Editing a nanobody against an ArnR1-like winged helix-turn-helix protein

The target was an ArnR1-like winged helix-turn-helix domain-containing protein from a marine sediment metagenome.

Target sequence: MAITDFIREAPPISVDAEDAFVDIFRNKQSITKTDLTRAFIDSTGGGAPIRELDEVVHELIEAGLLRSRSAGSETLYTLTPQGVKLHSLLDS

Starting nanobody, numbered sequentially: QVQLVESGGGLVRTGGSLRLSCAASGSISGILLAKWYRQAPGLQREWIATITVGRLRKYASSVEGRFTGSRENEETVYLYLNNLEPEDTAVYYCEVHLRDDDPSYWGQGTQVTVSS

Modelled complex:
Amino acid sequence: MAITDFIREAPPISVDAEDAFVDIFRNKQSITKTDLTRAFIDSTGGGAPIRELDEVVHELIEAGLLRSRSAGSETLYTLTPQGVKLHSLLDS
Amino acid sequence: QVQLVESGGGLVRTGGSLRLSCAASGSISGILLAKWYRQAPGLQREWIATITVGRLRKYASSVEGRFTGSRENEETVYLYLNNLEPEDTAVYYCEVHLRDDDPSYWGQGTQVTVSS
């Protein structure tokens, strides 16, 4: 069993969640959690659960592709330089 | 000094399975994204899968549902080829983008042959 087979036994991330990441960050490198949540729902047509968004965000942060910080009562997510590179390679 | 080696190809019967491996030996920063391509005789090279450092995966429609990409570690990715058909016969190539390096790296290719 490959290590990613173990990771895939966690709740699956849908194809729509992958496409939403590309769409959401196409013209920006930062987004608030509120706006990210709205954009995710819009991009997936409401078909993907919010749990998938949380998992994608967690994975991107853990992989060093995204960072978060508090901005008042809001959370701001920003692509790291490696995150910008990954996004560019996915969007091409 | 980074060298990319594909392996795992071979001859299988229709309905069979293979696991292709793409290893970026000498990598310092690790694989950010890997792309798999294939080229059948007389045809142009075709993109078939993208595997990222995270869980994000993309597949060409021709292989979706049958092929699955995975990342073993910082230097190695796999492509699992299931339910193979003769039309899958091709040389399979891996292109790797590293986290901290601008150029991509290509392997030599690994032959997959699916018999009737």
């Amino acid at each position: 069993m490959a290590i990613t087979d173990f990771i895939r036994e966690a709740p699956p991330i849908s194809v729509d969640a992958e496409d939403a990441f590309v769409d959401i960050f196409r013209n920006k490198q930062s987004i608030t959690k509120t706006d990210l949540t709205r954009a995710f729902i819009d991009s997936t047509g409401g078909g993907a659960p919010i749990r998938e968004l949380d998992e994608v965000v967690h994975e991107l942060i853990e992989a060093g592709l995204l960072r978060s910080r508090s901005a008042g009562s809001e959370t701001l997510y920003t692509l790291t330089p490696q995150g910008v590179k990954l996004h560019s390679l996915l969007d091409s | 000094q980074v060298q990319l080696v594909e392996s795992g190809g071979g001859l299988v019967r229709t309905g069979g399975s293979l696991r292709l491996s793409c290893a970026a030996s000498g990598s310092i920063s690790g694989i950010l994204l890997a792309k798999w391509y294939r080229q059948a005789p007389g045809l142009q090279r075709e993109w078939i899968a993208t595997i990222t450092v995270g869980r994000l995966r993309k597949y060409a429609s021709s292989v979706e549902g049958r092929f699955t990409g995975s990342r073993e570690n910082e230097e190695t990715v796999y492509l699992y080829l299931n339910n193979l058909e003769p039309e899958d016969t091709a040389v399979y190539y891996c292109e790797v983008h590293l986290r901290d390096d601008d150029p991509s790296y290509w392997g030599q290719g690994t032959q997959v042959t699916v018999s009737s």

All structures and binding changes described here were predicted by computation, not observed in experiments.

The first design combined Arg99Gln and Asp101Tyr in CDR3, and the predicted consequence was much poorer binding than that of the starting nanobody, the initial incumbent. Arg99 had hydrogen-bonded to the target's Gln82 and the backbone of its Ala63, while the backbone of Asp101 had bonded to target Lys85. The variant could not be placed reliably on the target, so neither edit could be singled out.

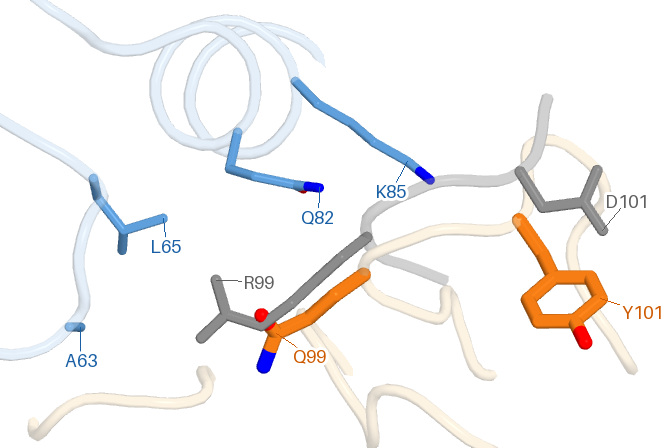
Arg99Gln and Asp101Tyr are shown with target Ala63, Leu65, Gln82 and Lys85, with old side chains in gray, new ones in orange and target residues in blue. In every panel, a dashed line is a polar contact in that particular model; the text follows the consensus of the predictions, so the two can differ.

Following Gly54Ala and Leu56Glu in CDR2, together with Arg99Gln, the target was expected to be bound far more weakly than by the incumbent. Gly54 had only grazed target Glu59, but Leu56 had rested against target Glu18 and Phe21. No dependable complex emerged. A carboxylate between an acid and an aromatic ring was plausibly unfavorable, although Arg99 had also been lost.

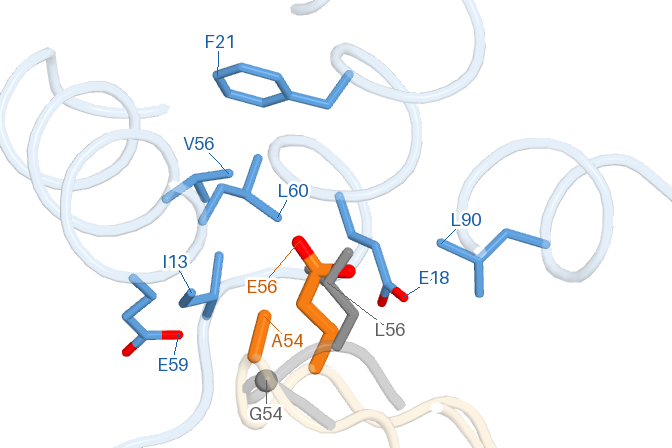
Leu56Glu and Gly54Ala are shown with target Glu18, Phe21, Glu59 and Leu60.

With Ala34Val, His97Tyr and Arg99Phe, the model suggested that the nanobody might well bind less avidly. Position 34 in CDR1 made no lasting contact before or after, and Tyr97 lay against target Leu89 as histidine had. Phe99 met target Leu65 and Gln82, but its ring could not reproduce the arginine's hydrogen bonds, a possible cause of the decline. The binder's Asp100 also lost its bond to target Gln82, and its Val53 left target Leu65.

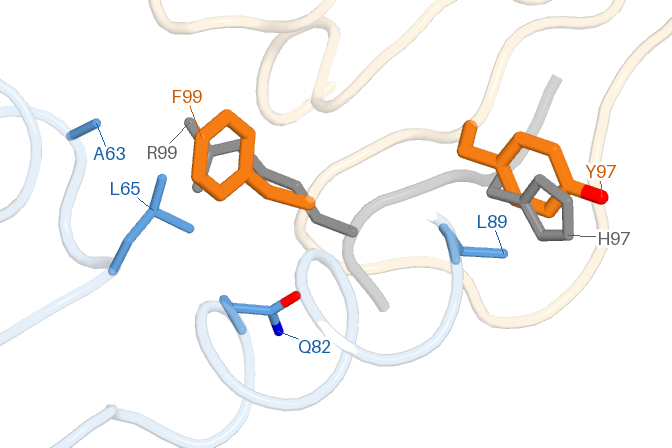
Arg99Phe and His97Tyr are shown with target Ala63, Leu65, Gln82 and Leu89.

When Arg55Asn and Arg57His were modeled in CDR2, the complex was stabilized, and this design became the incumbent. Asn55 stayed against target Glu59 but gave up the arginine's salt bridges to Glu55 and Glu59. His57 only brushed target Glu18, to which the backbone of Arg57 had bonded. The nanobody resettled, so that its Leu56 reached target Ala17 and Leu60 and its Arg99 gained a backbone hydrogen bond to target Gln82. The new fit may have outweighed the salt bridges, which often contribute little when exposed to water.

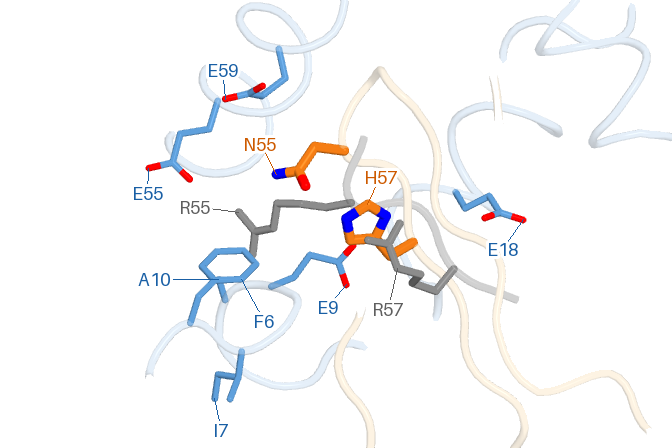
Arg55Asn and Arg57His are shown with target Glu18, Glu55 and Glu59.

The Leu56Pro and Asp101Leu substitutions sharply reduced predicted affinity. Leu56 had been nestled among target Ala17, Glu18, Phe21 and Leu60, and the backbone of Asp101 had bonded to target Lys85. The variant's position on the target was uncertain. Proline could have distorted CDR2, or leucine could have unsettled CDR3.

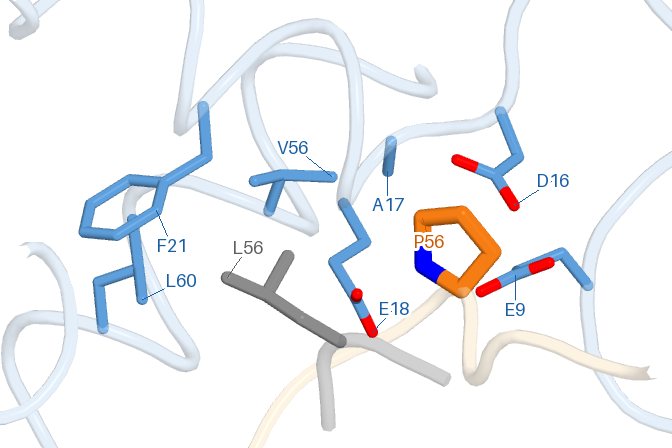
Leu56Pro is shown laid onto the earlier design's pose, with target Ala17, Glu18, Phe21 and Leu60.

Taken as a whole, the Asn55Val, Arg99Phe and Asp100Gln variant was predicted to bind less tightly than the incumbent. The nanobody moved, and Val55 added target Ile13 and Val56 to the Glu59 contact made by asparagine. In CDR3, however, Phe99 again exchanged hydrogen bonds for contact with target Leu65 and Gln82. Gln100 bonded through its backbone to target Lys85, whereas aspartate had bonded to Gln82. These polar losses may have masked a useful change in CDR2.

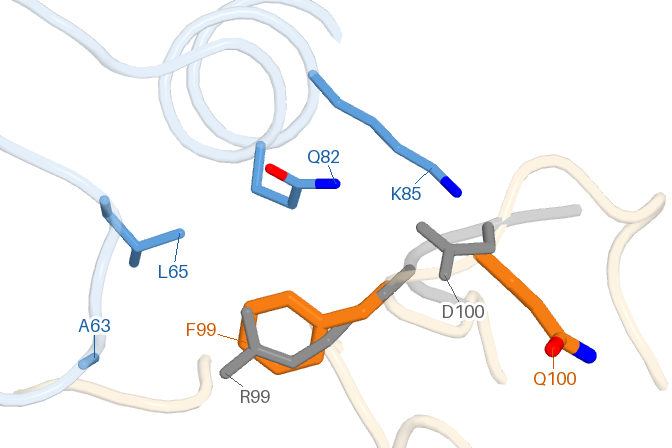
Arg99Phe and Asp100Gln are shown with target Ala63, Leu65, Gln82 and Lys85.

For Leu56Gly with Arg99Tyr, the computed result was a large loss of binding. In an altered orientation, Tyr99 retained contact with target Gln82 and a hydrogen bond to the Ala63 backbone, though not the arginine's backbone bonds to Gln82 and Lys85. Gly56 merely skimmed target Val15 and Glu18. Removing the side chain that had covered target Phe21 and Leu60 probably accounted for some of the loss.

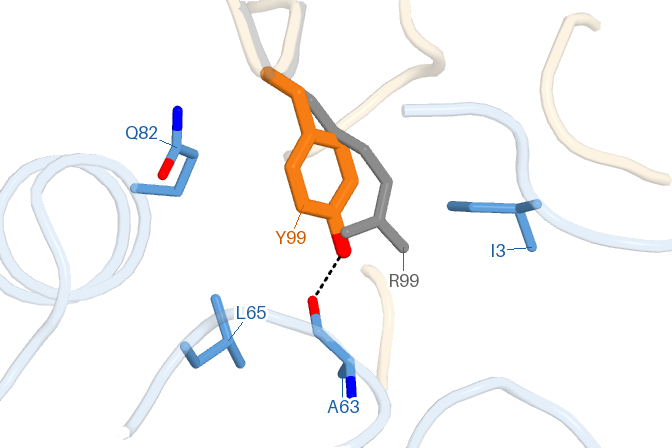
Arg99Tyr is shown with target Ala63, Leu65 and Gln82, with the old binder laid onto the new pose.

Following Asn55Val, Leu56Val and Arg99Phe, the target was expected to be held much more weakly. The model found no trustworthy arrangement, so the fate of the CDR2 contacts with target Phe21, Glu59 and Leu60 was unknown. Because every design lacking Arg99 had fared poorly, this result said little about either valine.

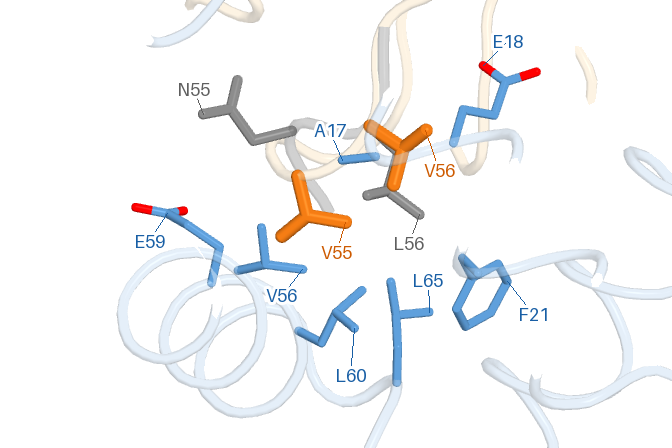
Leu56Val and Asn55Val are shown laid onto the earlier design's pose, with target Glu18, Phe21, Glu59 and Leu60.

With Leu32Tyr, Asp100Ala and Asp102Asn, predicted binding was far less avid. Leu32 in CDR1 had lain against target Lys85 and Leu86, Asp100 had hydrogen-bonded to target Gln82, and Asp102 had been at the fringe of target Lys85. No credible complex was obtained. Tyrosine may have been too bulky, and removing the acids may have weakened attraction to the lysine.

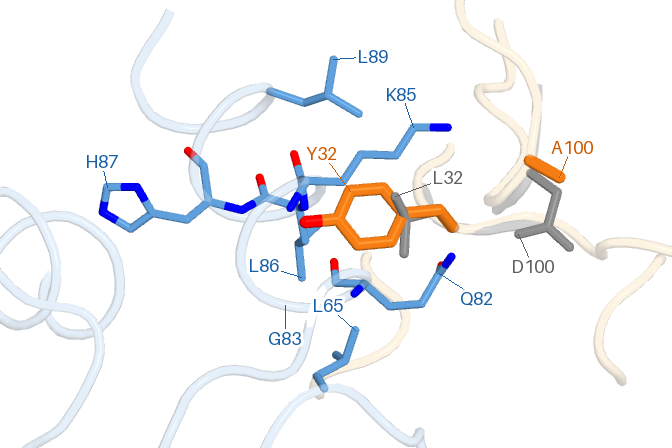
Leu32Tyr and Asp100Ala are shown laid onto the earlier design's pose, with target Gln82, Lys85 and Leu86.

When Val53Ser, Lys58Met and His97Phe were modeled, the complex was strongly destabilized. Val53 had contacted target Ala63 and Leu65, Lys58 had formed a salt bridge with target Asp19, and His97 had adjoined target Leu89. The nanobody now sat elsewhere, with Ser53 bonded to the target backbone at Gln29 and Ser30, Met58 against target Asp35, and Phe97 against target Ala71 and Glu74. Losing the lysine's charge may have helped to dislodge it.

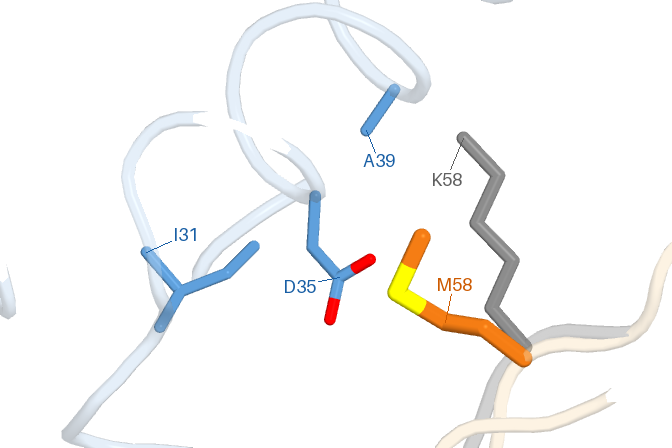
Lys58Met is shown with target Ile31, Asp35 and Ala39, with the old binder laid onto the new pose.

The Leu33Ala, Gly54Ile and Asn55Val substitutions enhanced predicted affinity and supplied a new incumbent. Ile54 pressed against target Glu59, Leu60 and Leu65, which glycine had scarcely reached, and Val55 added target Ile13 to its Glu59 contact. Ala33 surrendered most of the leucine's contact with target Leu86 and Leu89. As the binder repositioned, its Val53 drew back from target Ala63 and Leu65, its Leu56 reached target Val56 and Leu90, and its Lys35 bonded to target Ser92. Better nonpolar burial by CDR2 was a likely explanation, although no edit was tested alone.

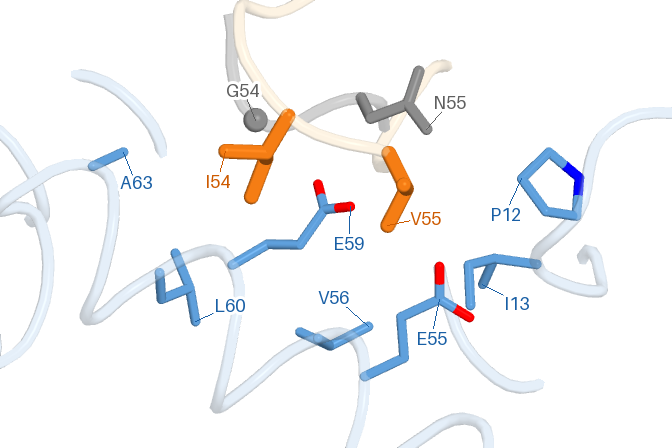
Asn55Val and Gly54Ile are shown with target Ile13, Val56, Glu59 and Leu60.

Taken together, Leu32Phe and Ile54Asn gave a variant expected to bind far less tightly than the incumbent. Phe32 kept the leucine's contacts with target Leu65, Lys85 and Leu86 and extended to Gln82 and Leu89. Asn54 retained only target Leu65, losing Glu59 and Leu60. The binder's Arg99 and Asp100 also lost their hydrogen bonds to target Ala63 and Gln82, respectively. The ring may have crowded CDR3, while the polar amide probably suited the leucine-rich surface poorly.

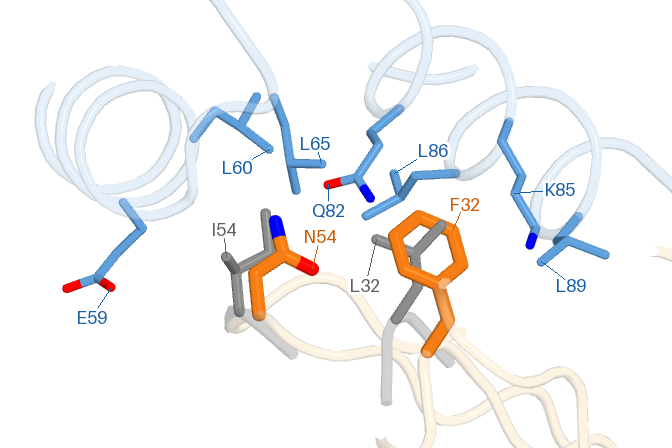
Leu32Phe and Ile54Asn are shown with target Leu60, Leu65, Gln82, Lys85 and Leu86.

For Val53Ala with Leu56Val, the computed result was improved binding, and both edits passed into the incumbent. Position 53 was peripheral before and after, trading slight contact with target Leu65 for slight contact with Glu59 and Leu86. The binder's new Val56 preserved the leucine's contacts with target Glu18, Phe21, Val56 and Leu90. Elsewhere, the binder's Ala33 and Lys35 settled against target Leu89, and its Ile54 against target Leu86. The smaller side chains may have allowed closer seating. Valine at 56 had earlier appeared in a much poorer design, but that one had lacked both Arg99 and Ile54.

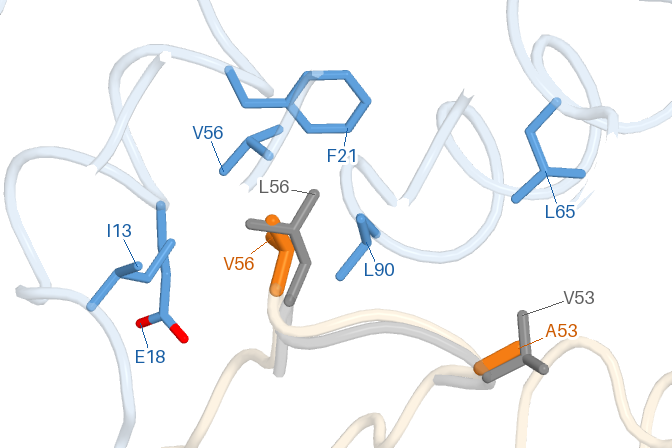
Leu56Val and Val53Ala are shown with target Glu18, Phe21, Val56, Leu65 and Leu90.

Following Thr52Leu, Val55Arg and Lys58Ala in CDR2, the target was predicted to be bound much more weakly. Leu52 met target Leu86 and Leu90 as threonine had, and Arg55 restored the salt bridges to target Glu55 and Glu59. Ala58, however, lost the lysine's salt bridge to target Asp19 and its contact with Leu90. The binder's Ala33, Lys35 and Ile54 also parted from target Leu89, Ser92 and Leu86, respectively. The regained charge pairs apparently could not compensate.

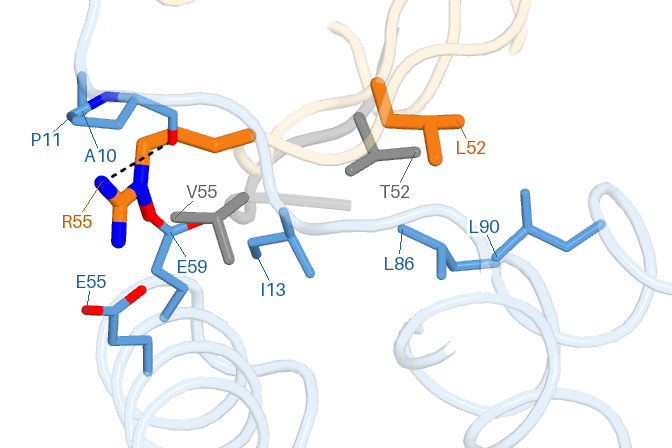
Val55Arg and Thr52Leu are shown with target Ile13, Glu55, Glu59, Leu86 and Leu90.

With Leu32Thr and Leu98Arg, the nanobody was expected to bind far less avidly. Thr32 kept target Leu86 but no longer reached Leu65 or Lys85, and the binder's Lys35 slipped off target Leu89. Arg98 in CDR3 preserved the backbone hydrogen bond to target Lys85, while introducing a like charge nearby. As larger residues at 32 had also accompanied losses, leucine seemed a good match in size and nonpolar character.

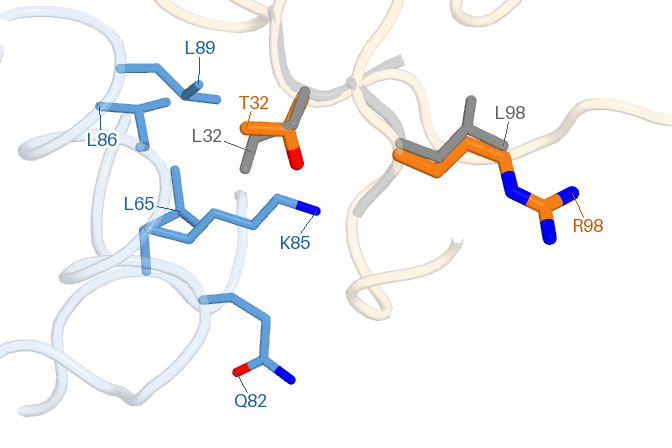
Leu32Thr and Leu98Arg are shown with target Leu65, Lys85, Leu86 and Leu89.

When Lys35Asn and Thr50Phe were modeled, the complex was greatly destabilized. Asn35 in CDR1 lost the lysine's contact with target Leu89 and its hydrogen bond to Ser92. Phe50 in CDR2 covered target Leu89 and Leu90, which threonine had only approached, but the binder's Ala33, Thr52 and Val56 lost target Leu89, Leu90 and Phe21, respectively. The ring may have propped the surfaces apart.

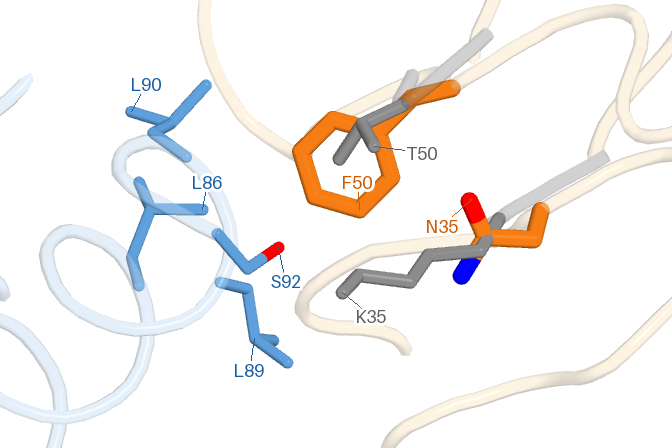
Thr50Phe and Lys35Asn are shown with target Leu86, Leu89, Leu90 and Ser92.

The best design overall was therefore the one completed by Val53Ala and Leu56Val. It differed from the start by Leu33Ala, Val53Ala, Gly54Ile, Arg55Val, Leu56Val and Arg57His, and was predicted to bind far better, through a confidently modeled interface.

Final sequence: QVQLVESGGGLVRTGGSLRLSCAASGSISGILAAKWYRQAPGLQREWIATITAIVVHKYASSVEGRFTGSRENEETVYLYLNNLEPEDTAVYYCEVHLRDDDPSYWGQGTQVTVSS

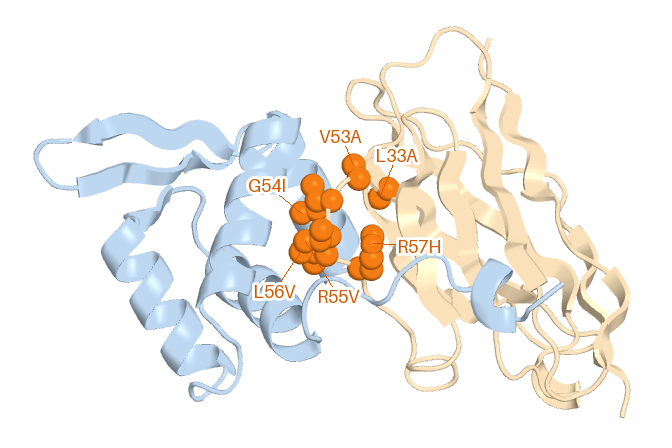
The whole final complex is shown with the target in pale blue, the binder in pale orange and the side chains that differ from the start as orange spheres.

The predictions favored a compact, aliphatic CDR2 against this largely helical surface. Isoleucine at binder position 54 covered target Leu60 and Leu86, valine at 55 met target Ile13 and Glu59, and valine at 56 met target Phe21, Val56 and Leu90. Leucine at 32 and threonine at 52 added to the cover of target Leu86, while alanines at 33 and 53 seemed to leave room for a close fit. Among polar contacts, the predictions favored keeping the binder's Lys58 for target Asp19, Lys35 for target Ser92, Arg99 for the target Ala63 backbone and Asp100 for target Gln82, along with the CDR3 backbone bonds to target Lys85. Salt bridges from position 55 appeared dispensable.

The predictions disfavored designs that replaced Arg99 or Lys58, put aromatic rings at 32 or 50, placed threonine at 32 or asparagine at 54, or had glutamate, proline or glycine at 56. Since edits always came in groups, each of these preferences remained an inference.